# A minibinder on an Enterobacterales inclusion body protein

We begin on the surface our binder covers: a stretch of beta strands and flanking loops on an inclusion body protein from Enterobacterales. Two helices of a 68-residue minibinder lie across its mixture of hydrophobic and polar side chains.

The target: MGQTNSIYDCTVQILIYIDENIARVDQQLNTKGIYLIDNQLGTKNAHPALPITPGYVTTVARNDKIYWRIFLVDPNSKGSVEITSIGNCKAWGFNGQPEKAYDSLTAYSGKAEEPGNHAYNISINLITNDGNGMTLDFNHSLHVLNS

The starting binder: MTRKEKIKEQFEALLDLFKFAKKNGNDYTINYLLLVIASKNPEFYSLKLYGLEIEEAIEKLEEFLKKI

Co-folded model of the target and the binder:
């Protein structure tokens, strides 16, 4: 059972921006059309703000609470995007499985319990400006510090 | 959801992110990512946040959010 958290309890924030045009053309979100930013940018180990690549890793302290939010890059789009799941991962341990947050319709919150390097899946539902619906997913990497 | 509401939601999320990122101290990395977002969002581009210290960026974003 995952624990739903308020976004105001989370010290780690991950914002995801989706370029719907790239997603529509490619029918996938491997390495293009995803722009991910977090509030852990103070580490010089993170790549300096390059377009999202499989190599970007969010670094967190053990037991940090995390929220995820997702947006379309283009605010003029009549489409929409939402996270439909954050996949299973050893990072979440017994109590940290991300689930929808109580105080945001589009946010997920969870907790990083297990130290180490982890990869996990994010699944989304995208409705493009022309009304076409797509279910897509992509991976993200997390480094959980030992303390 | 109206365009103005979408912009407000995005800017509020960025403001929260900036406030917490301030503890991490890497203003330059934040500013670069903002250029990517700004390329699709003229309201964000018009704030001219690129190159600012994070404290000043927070102030400009707070001022903008008060007006919309």

Every structure and outcome here is computed, with effects judged by a prediction model's score for the interface and nothing measured at the bench.

The binder's first helix crosses target L15, Y17 and F71; its second meets target Y35, I37 and V73. We build each mutant from the best design so far, the parent, and compare the two.

## 1. L17E

Binder L17, in the first helix, rests against target L15, I37, D38 and N39. Glutamate here is predicted to weaken binding greatly. No reliable pose emerges, plausibly because burying a charge beside hydrophobic residues is costly.

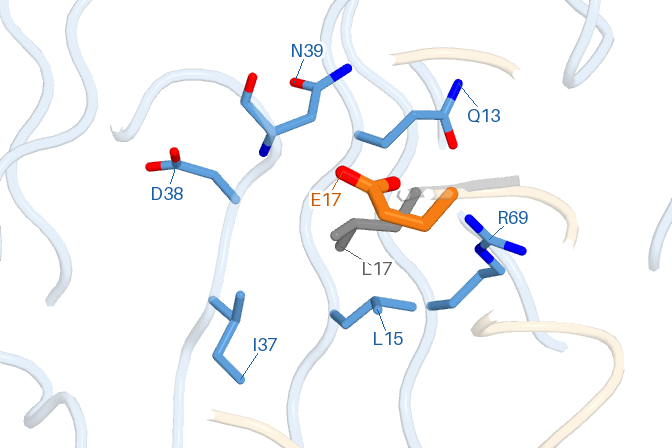
L17E near target L15, I37 and N39, with the old side chain gray, the new orange and target residues blue. In every panel, a dashed line is a polar contact in that particular model; the text goes by what most predictions agree on, which may be fewer bonds.

## 2. D16E, L17N, K40G

Now that leucine becomes asparagine, alongside replacements of D16, which grazes target Q13, and K40, which meets target V73. Predicted affinity falls steeply. The binder's placement is uncertain, and we cannot single out a cause.

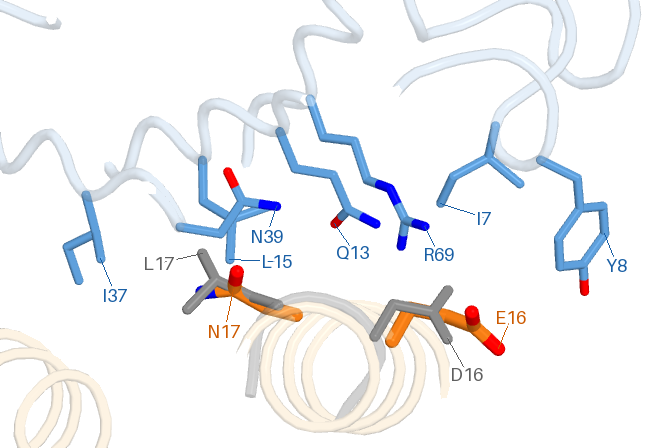
L17N and D16E near target Q13, L15 and R69.

## 3. A13S, L14F, N26Y

Binder A13 sits against target L15 and F71, binder L14 against target L15, and loop residue N26 against target G42. This mutant is far inferior by the score. Without a dependable pose, crowding by the new rings is only a guess.

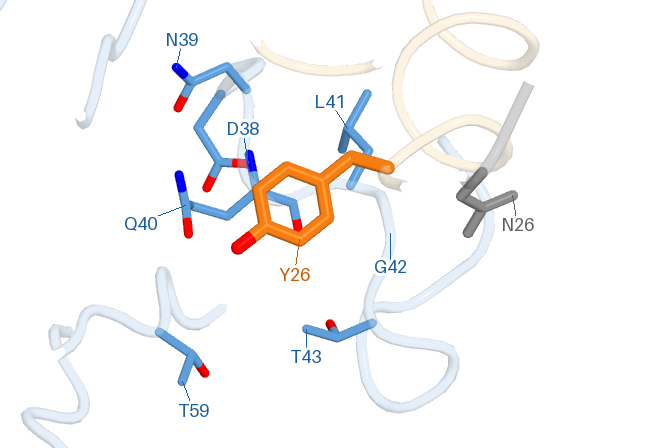
N26Y, overlaid on the parent's pose, near target Q40 and G42.

## 4. A13Y, L17Y, T29E

Tyrosines replace two residues touching target L15, while glutamate replaces loop residue T29, which has no lasting contact. We expect a much weaker binder. It finds no settled position; perhaps the rings hold the helix off the strands.

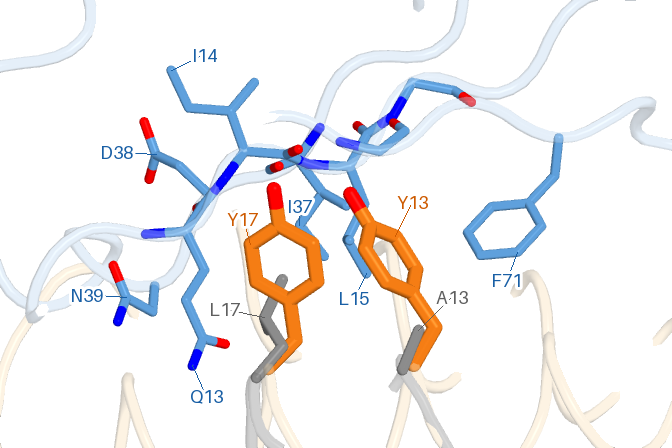
L17Y and A13Y, overlaid on the parent's pose, near target L15 and F71.

## 5. L14Y, N26G, L33I

These binder positions touch target L15, G42 and I37, respectively. Together the replacements are expected to reduce affinity sharply. There is no trustworthy pose, though altered packing or a looser loop could contribute.

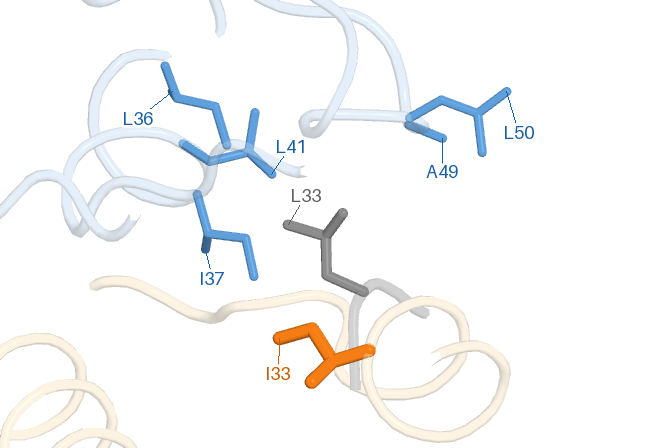
L33I near target I37, L41 and L50.

## 6. A13L

Here only the alanine facing target L15 and F71 changes. Predicted affinity falls a long way, and the docking becomes uncertain. Leucine is hydrophobic too, so size is the likely problem: the helix seems to need a close approach.

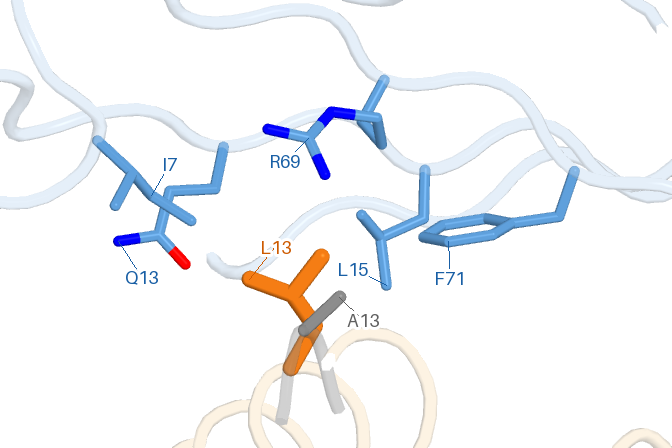
A13L near target L15, R69 and F71.

## 7. L17Q

We return to the leucine over target L15 and I37, with glutamine. The mutant is inferior by the score, again without a clear pose. The penalty is milder than glutamate's, suggesting that a long polar side chain fits poorly and charge compounds it.

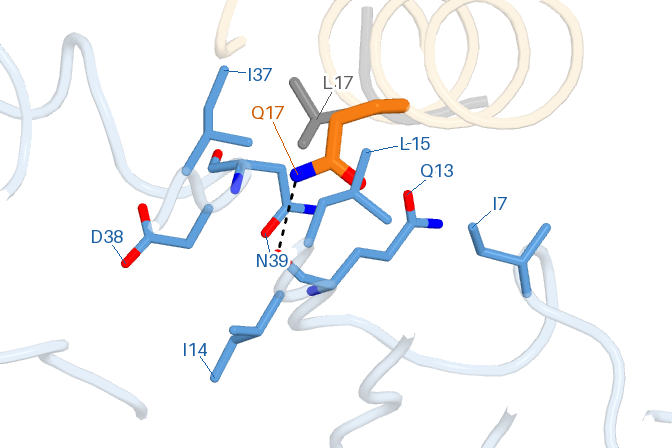
L17Q near target Q13, L15 and I37.

## 8. I7E, A13L, L17A

Binder I7 leans on target P75, while binder A13 and L17 share target L15. This combination is predicted to weaken binding severely. New contacts cannot be trusted, but A13L, already damaging alone, could explain the loss.

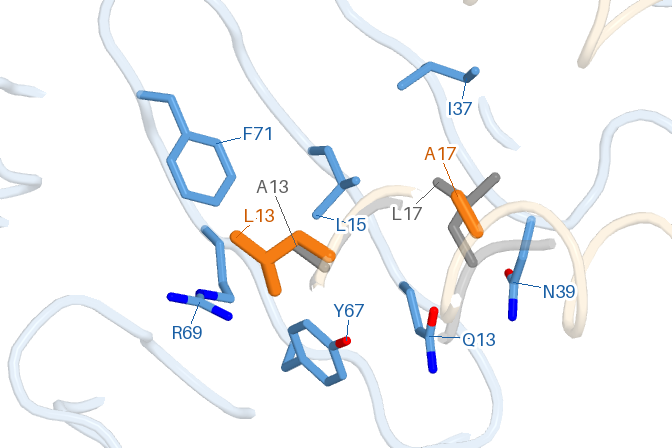
L17A and A13L, overlaid on the parent's pose, near target L15, I37 and F71.

## 9. D16E, N26K, Y32E

Binder D16 brushes target Q13, while binder N26 and Y32 meet target G42 and L50. Predicted affinity is essentially unchanged, so we keep the parent. E16 reaches target I7 and Y8, K26 hydrogen-bonds to the backbone of target Q40, and E32 touches target A49. Gains and losses may cancel.

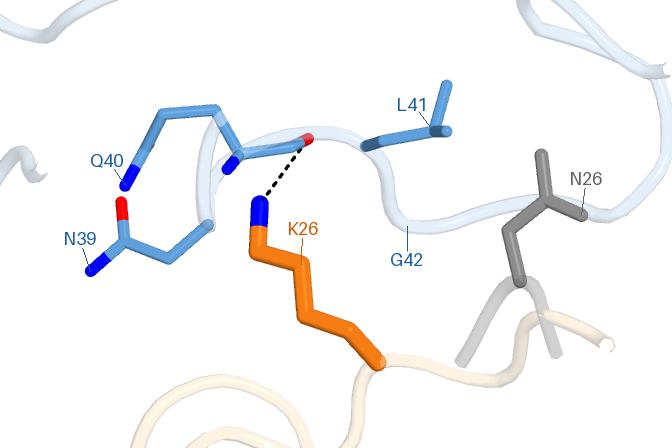
N26K near target Q40 and G42, with the parent overlaid on the new pose.

## 10. N26F

The loop asparagine beside target G42 becomes phenylalanine. This is expected to reduce affinity. No convincing pose results; a bulky ring unable to hydrogen-bond may suit this largely polar target loop poorly.

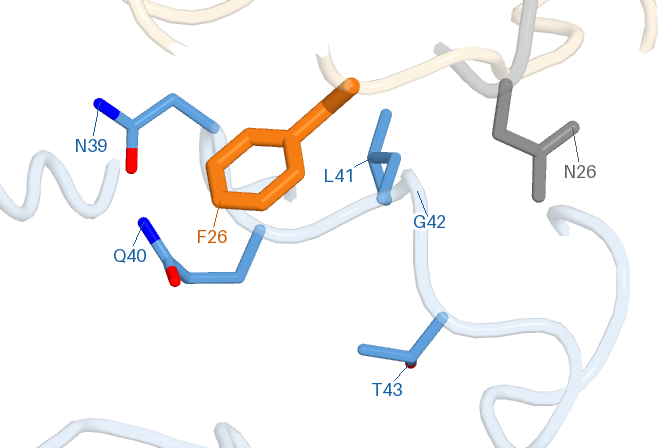
N26F, overlaid on the parent's pose, near target Q40, G42 and T43.

## 11. G25N

The neighbouring binder glycine makes no persistent target contact. With asparagine, the mutant is about level by the score, and the parent stays. Binder Y28 gains a hydrogen bond to the backbone of target D38, but N25 remains unengaged, which may explain the tie.

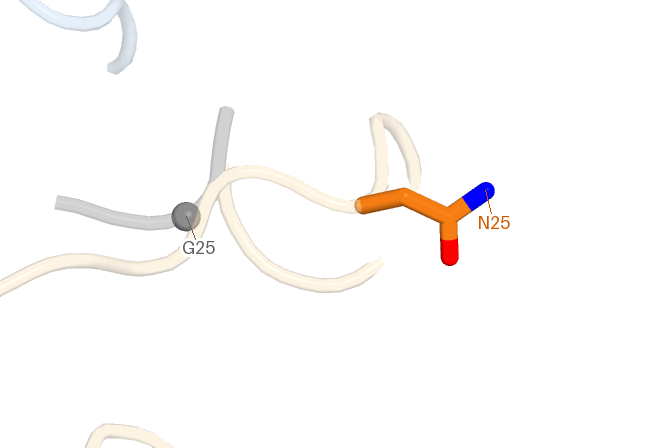
G25N, with the parent overlaid on the new pose and no target residue near enough to draw.

## 12. Y32M

Binder Y32, in the second helix, lies against target L50. Methionine is expected to enhance affinity greatly, and this mutant becomes the parent.

M32 itself only skims target P48. Elsewhere, binder D16 takes over from E9 in a salt bridge to target R69, binder F20 reaches target I7, and binder N24 hydrogen-bonds to the backbone of target T11. Removing the tyrosine may let the whole binder settle differently.

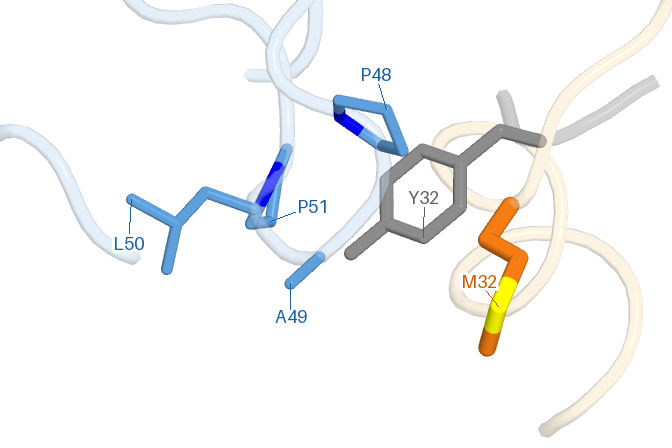
Y32M near target P48, A49 and L50.

## 13. L17N, F20L, L34M

In this parent, L17 still covers target L15 and I37, F20 spans target I7, C10, T11 and Q13, and L34 grazes target I37. Predicted affinity rises, and all three replacements carry forward.

N17 hydrogen-bonds to target Q13, as does the backbone of binder A13. L20 meets target T11 and N39, and M34 settles against target I37. L17N also appears in the far inferior second mutant, so context seems to matter: perhaps methionine covers hydrophobic surface that asparagine vacates. No replacement earns individual credit.

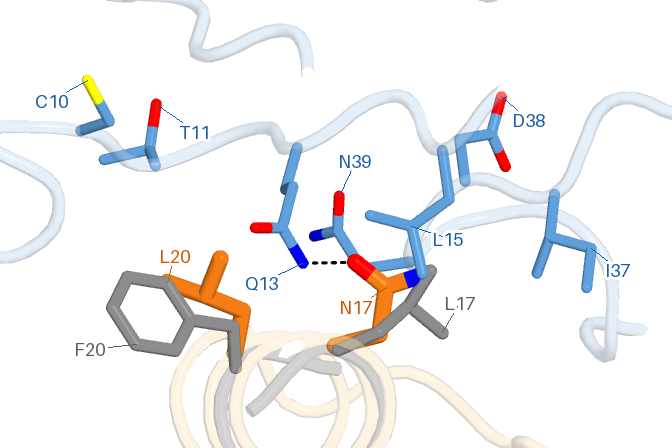
L17N and F20L near target T11, Q13, L15 and N39.

## 14. M32F, V36A, E43Y

Binder M32 now touches target P48 and A49, V36 meets target Y35, and E43, in the third helix, has no stable contact. The mutant is expected to be a stronger binder and becomes our parent.

Y43 lies against target P75 and hydrogen-bonds to target N76. A36 keeps its contact, F32 brushes target L50, and binder I37 gains target Y35 and I37. Both the added tyrosine and closer helix packing could help; we cannot separate them.

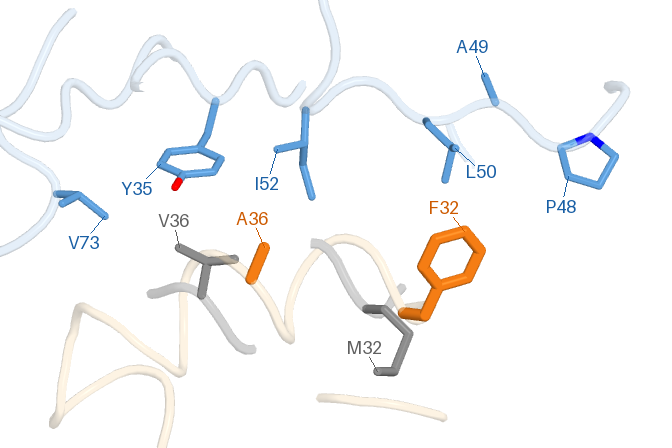
V36A and M32F near target Y35 and L50.

## 15. D16E, L20Q, L33P

Binder D16 pairs with target R69, L20 touches target T11 and N39, and L33 nestles among target L41, P51 and I52. Predicted affinity falls sharply. The pose shifts: E16 lacks the salt bridge, Q20 meets target T11 and Q13, and P33 loses steady contact. Proline may also distort the second helix.

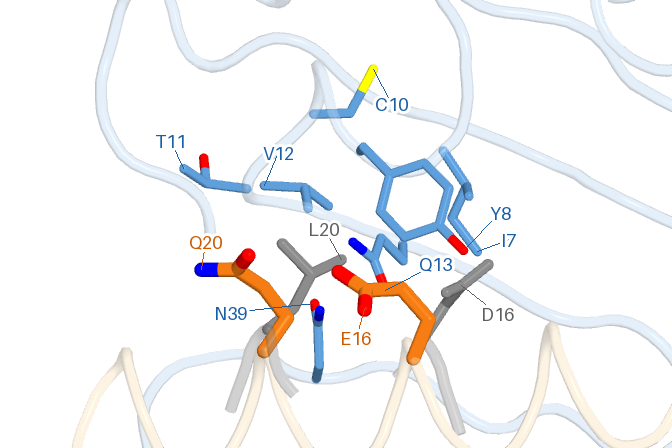
L20Q and D16E near target I7, Y8, T11 and Q13.

## 16. N26K, K40G, P42K

Binder N26 hydrogen-bonds to target N39 and Q40. K40 lies along target Y35 and V73 and forms a salt bridge with target D19, while P42 skims target D74 and N76. The replacements are predicted to weaken binding. K26 touches target Q40 without those hydrogen bonds, G40 loses the bridge, and K42 hardly engages. The lost polar contacts are a plausible cause.

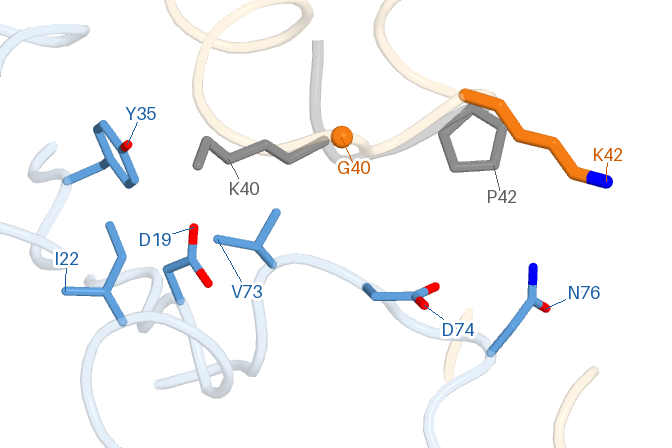
K40G and P42K near target D19, V73 and N76.

## 17. L20F, T29V, F32Y

Binder L20 contacts target T11 and N39, T29 has no regular partner, and F32 grazes target L50. The mutant, restoring two starting residues, is far inferior by the score. F20 keeps leucine's partners, V29 stays unengaged, and Y32 presses on target L50. However, binder D16 loses its salt bridge, and the N17 side chain its hydrogen bond to target Q13. Tyrosine may be reversing the rearrangement seen with Y32M.

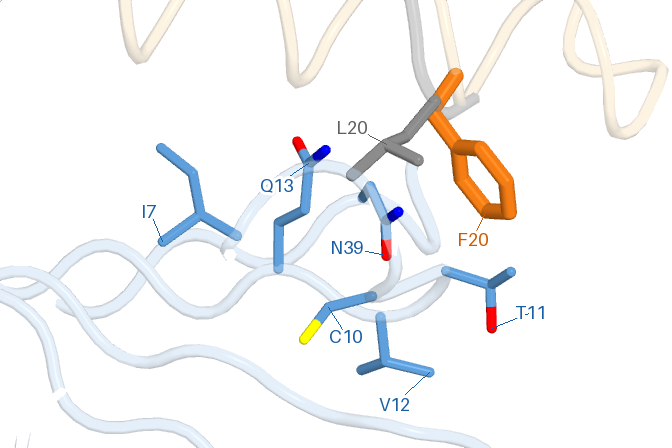
L20F near target T11, Q13 and N39.

## 18. Q10Y, L20Q, L33W

Binder Q10 lies on target Y17 and F71 and hydrogen-bonds to the backbone of target L72. L20 meets target T11 and N39, and L33 target L41, P51 and I52. We expect a far weaker binder. Y10 bonds to the backbone of target V73 instead, Q20 trades target N39 for Q13, and W33 moves to target I37. Binder A13 loses target L15, suggesting that added bulk disturbs the central fit.

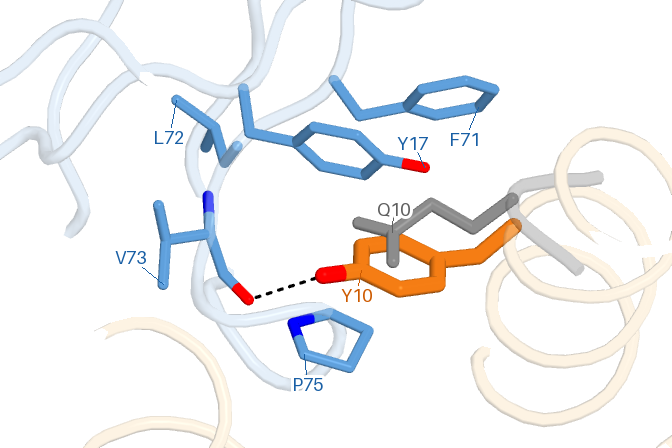
Q10Y near target Y17, F71, L72 and V73.

## What this target wants

Mutant 14 is the best overall, far superior to the start by the score. It carries L17N, F20L, Y32F, L34M, V36A and E43Y.

Its sequence: MTRKEKIKEQFEALLDNFKLAKKNGNDYTINFLMLAIASKNPYFYSLKLYGLEIEEAIEKLEEFLKKI

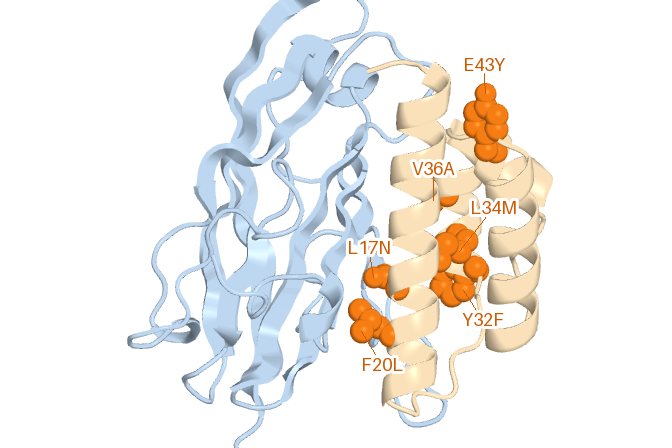
The final complex, with the target pale blue, the binder pale orange and side chains that differ from the start as orange spheres.

The predictions favor a first helix lying close over target L15 and F71, with a small alanine at binder position 13 and leucine at 14. Around them sit matched polar groups: binder Q10 for the backbone of target L72, D16 for target R69, and N17 for target Q13, the last favored only in company with binder L20 and M34.

Further along the binder, they favor a hydrogen-bonding asparagine at 26, nonaromatic hydrophobic residues at 33, 34 and 37, lysine at 40 for target D19, and tyrosine at 43 for target P75 and N76. Many of these preferences rest on contacts or combined replacements. The clearest things to avoid, each tested alone, are a bulky leucine at 13, glutamate or glutamine at 17, phenylalanine at 26, and keeping tyrosine at 32.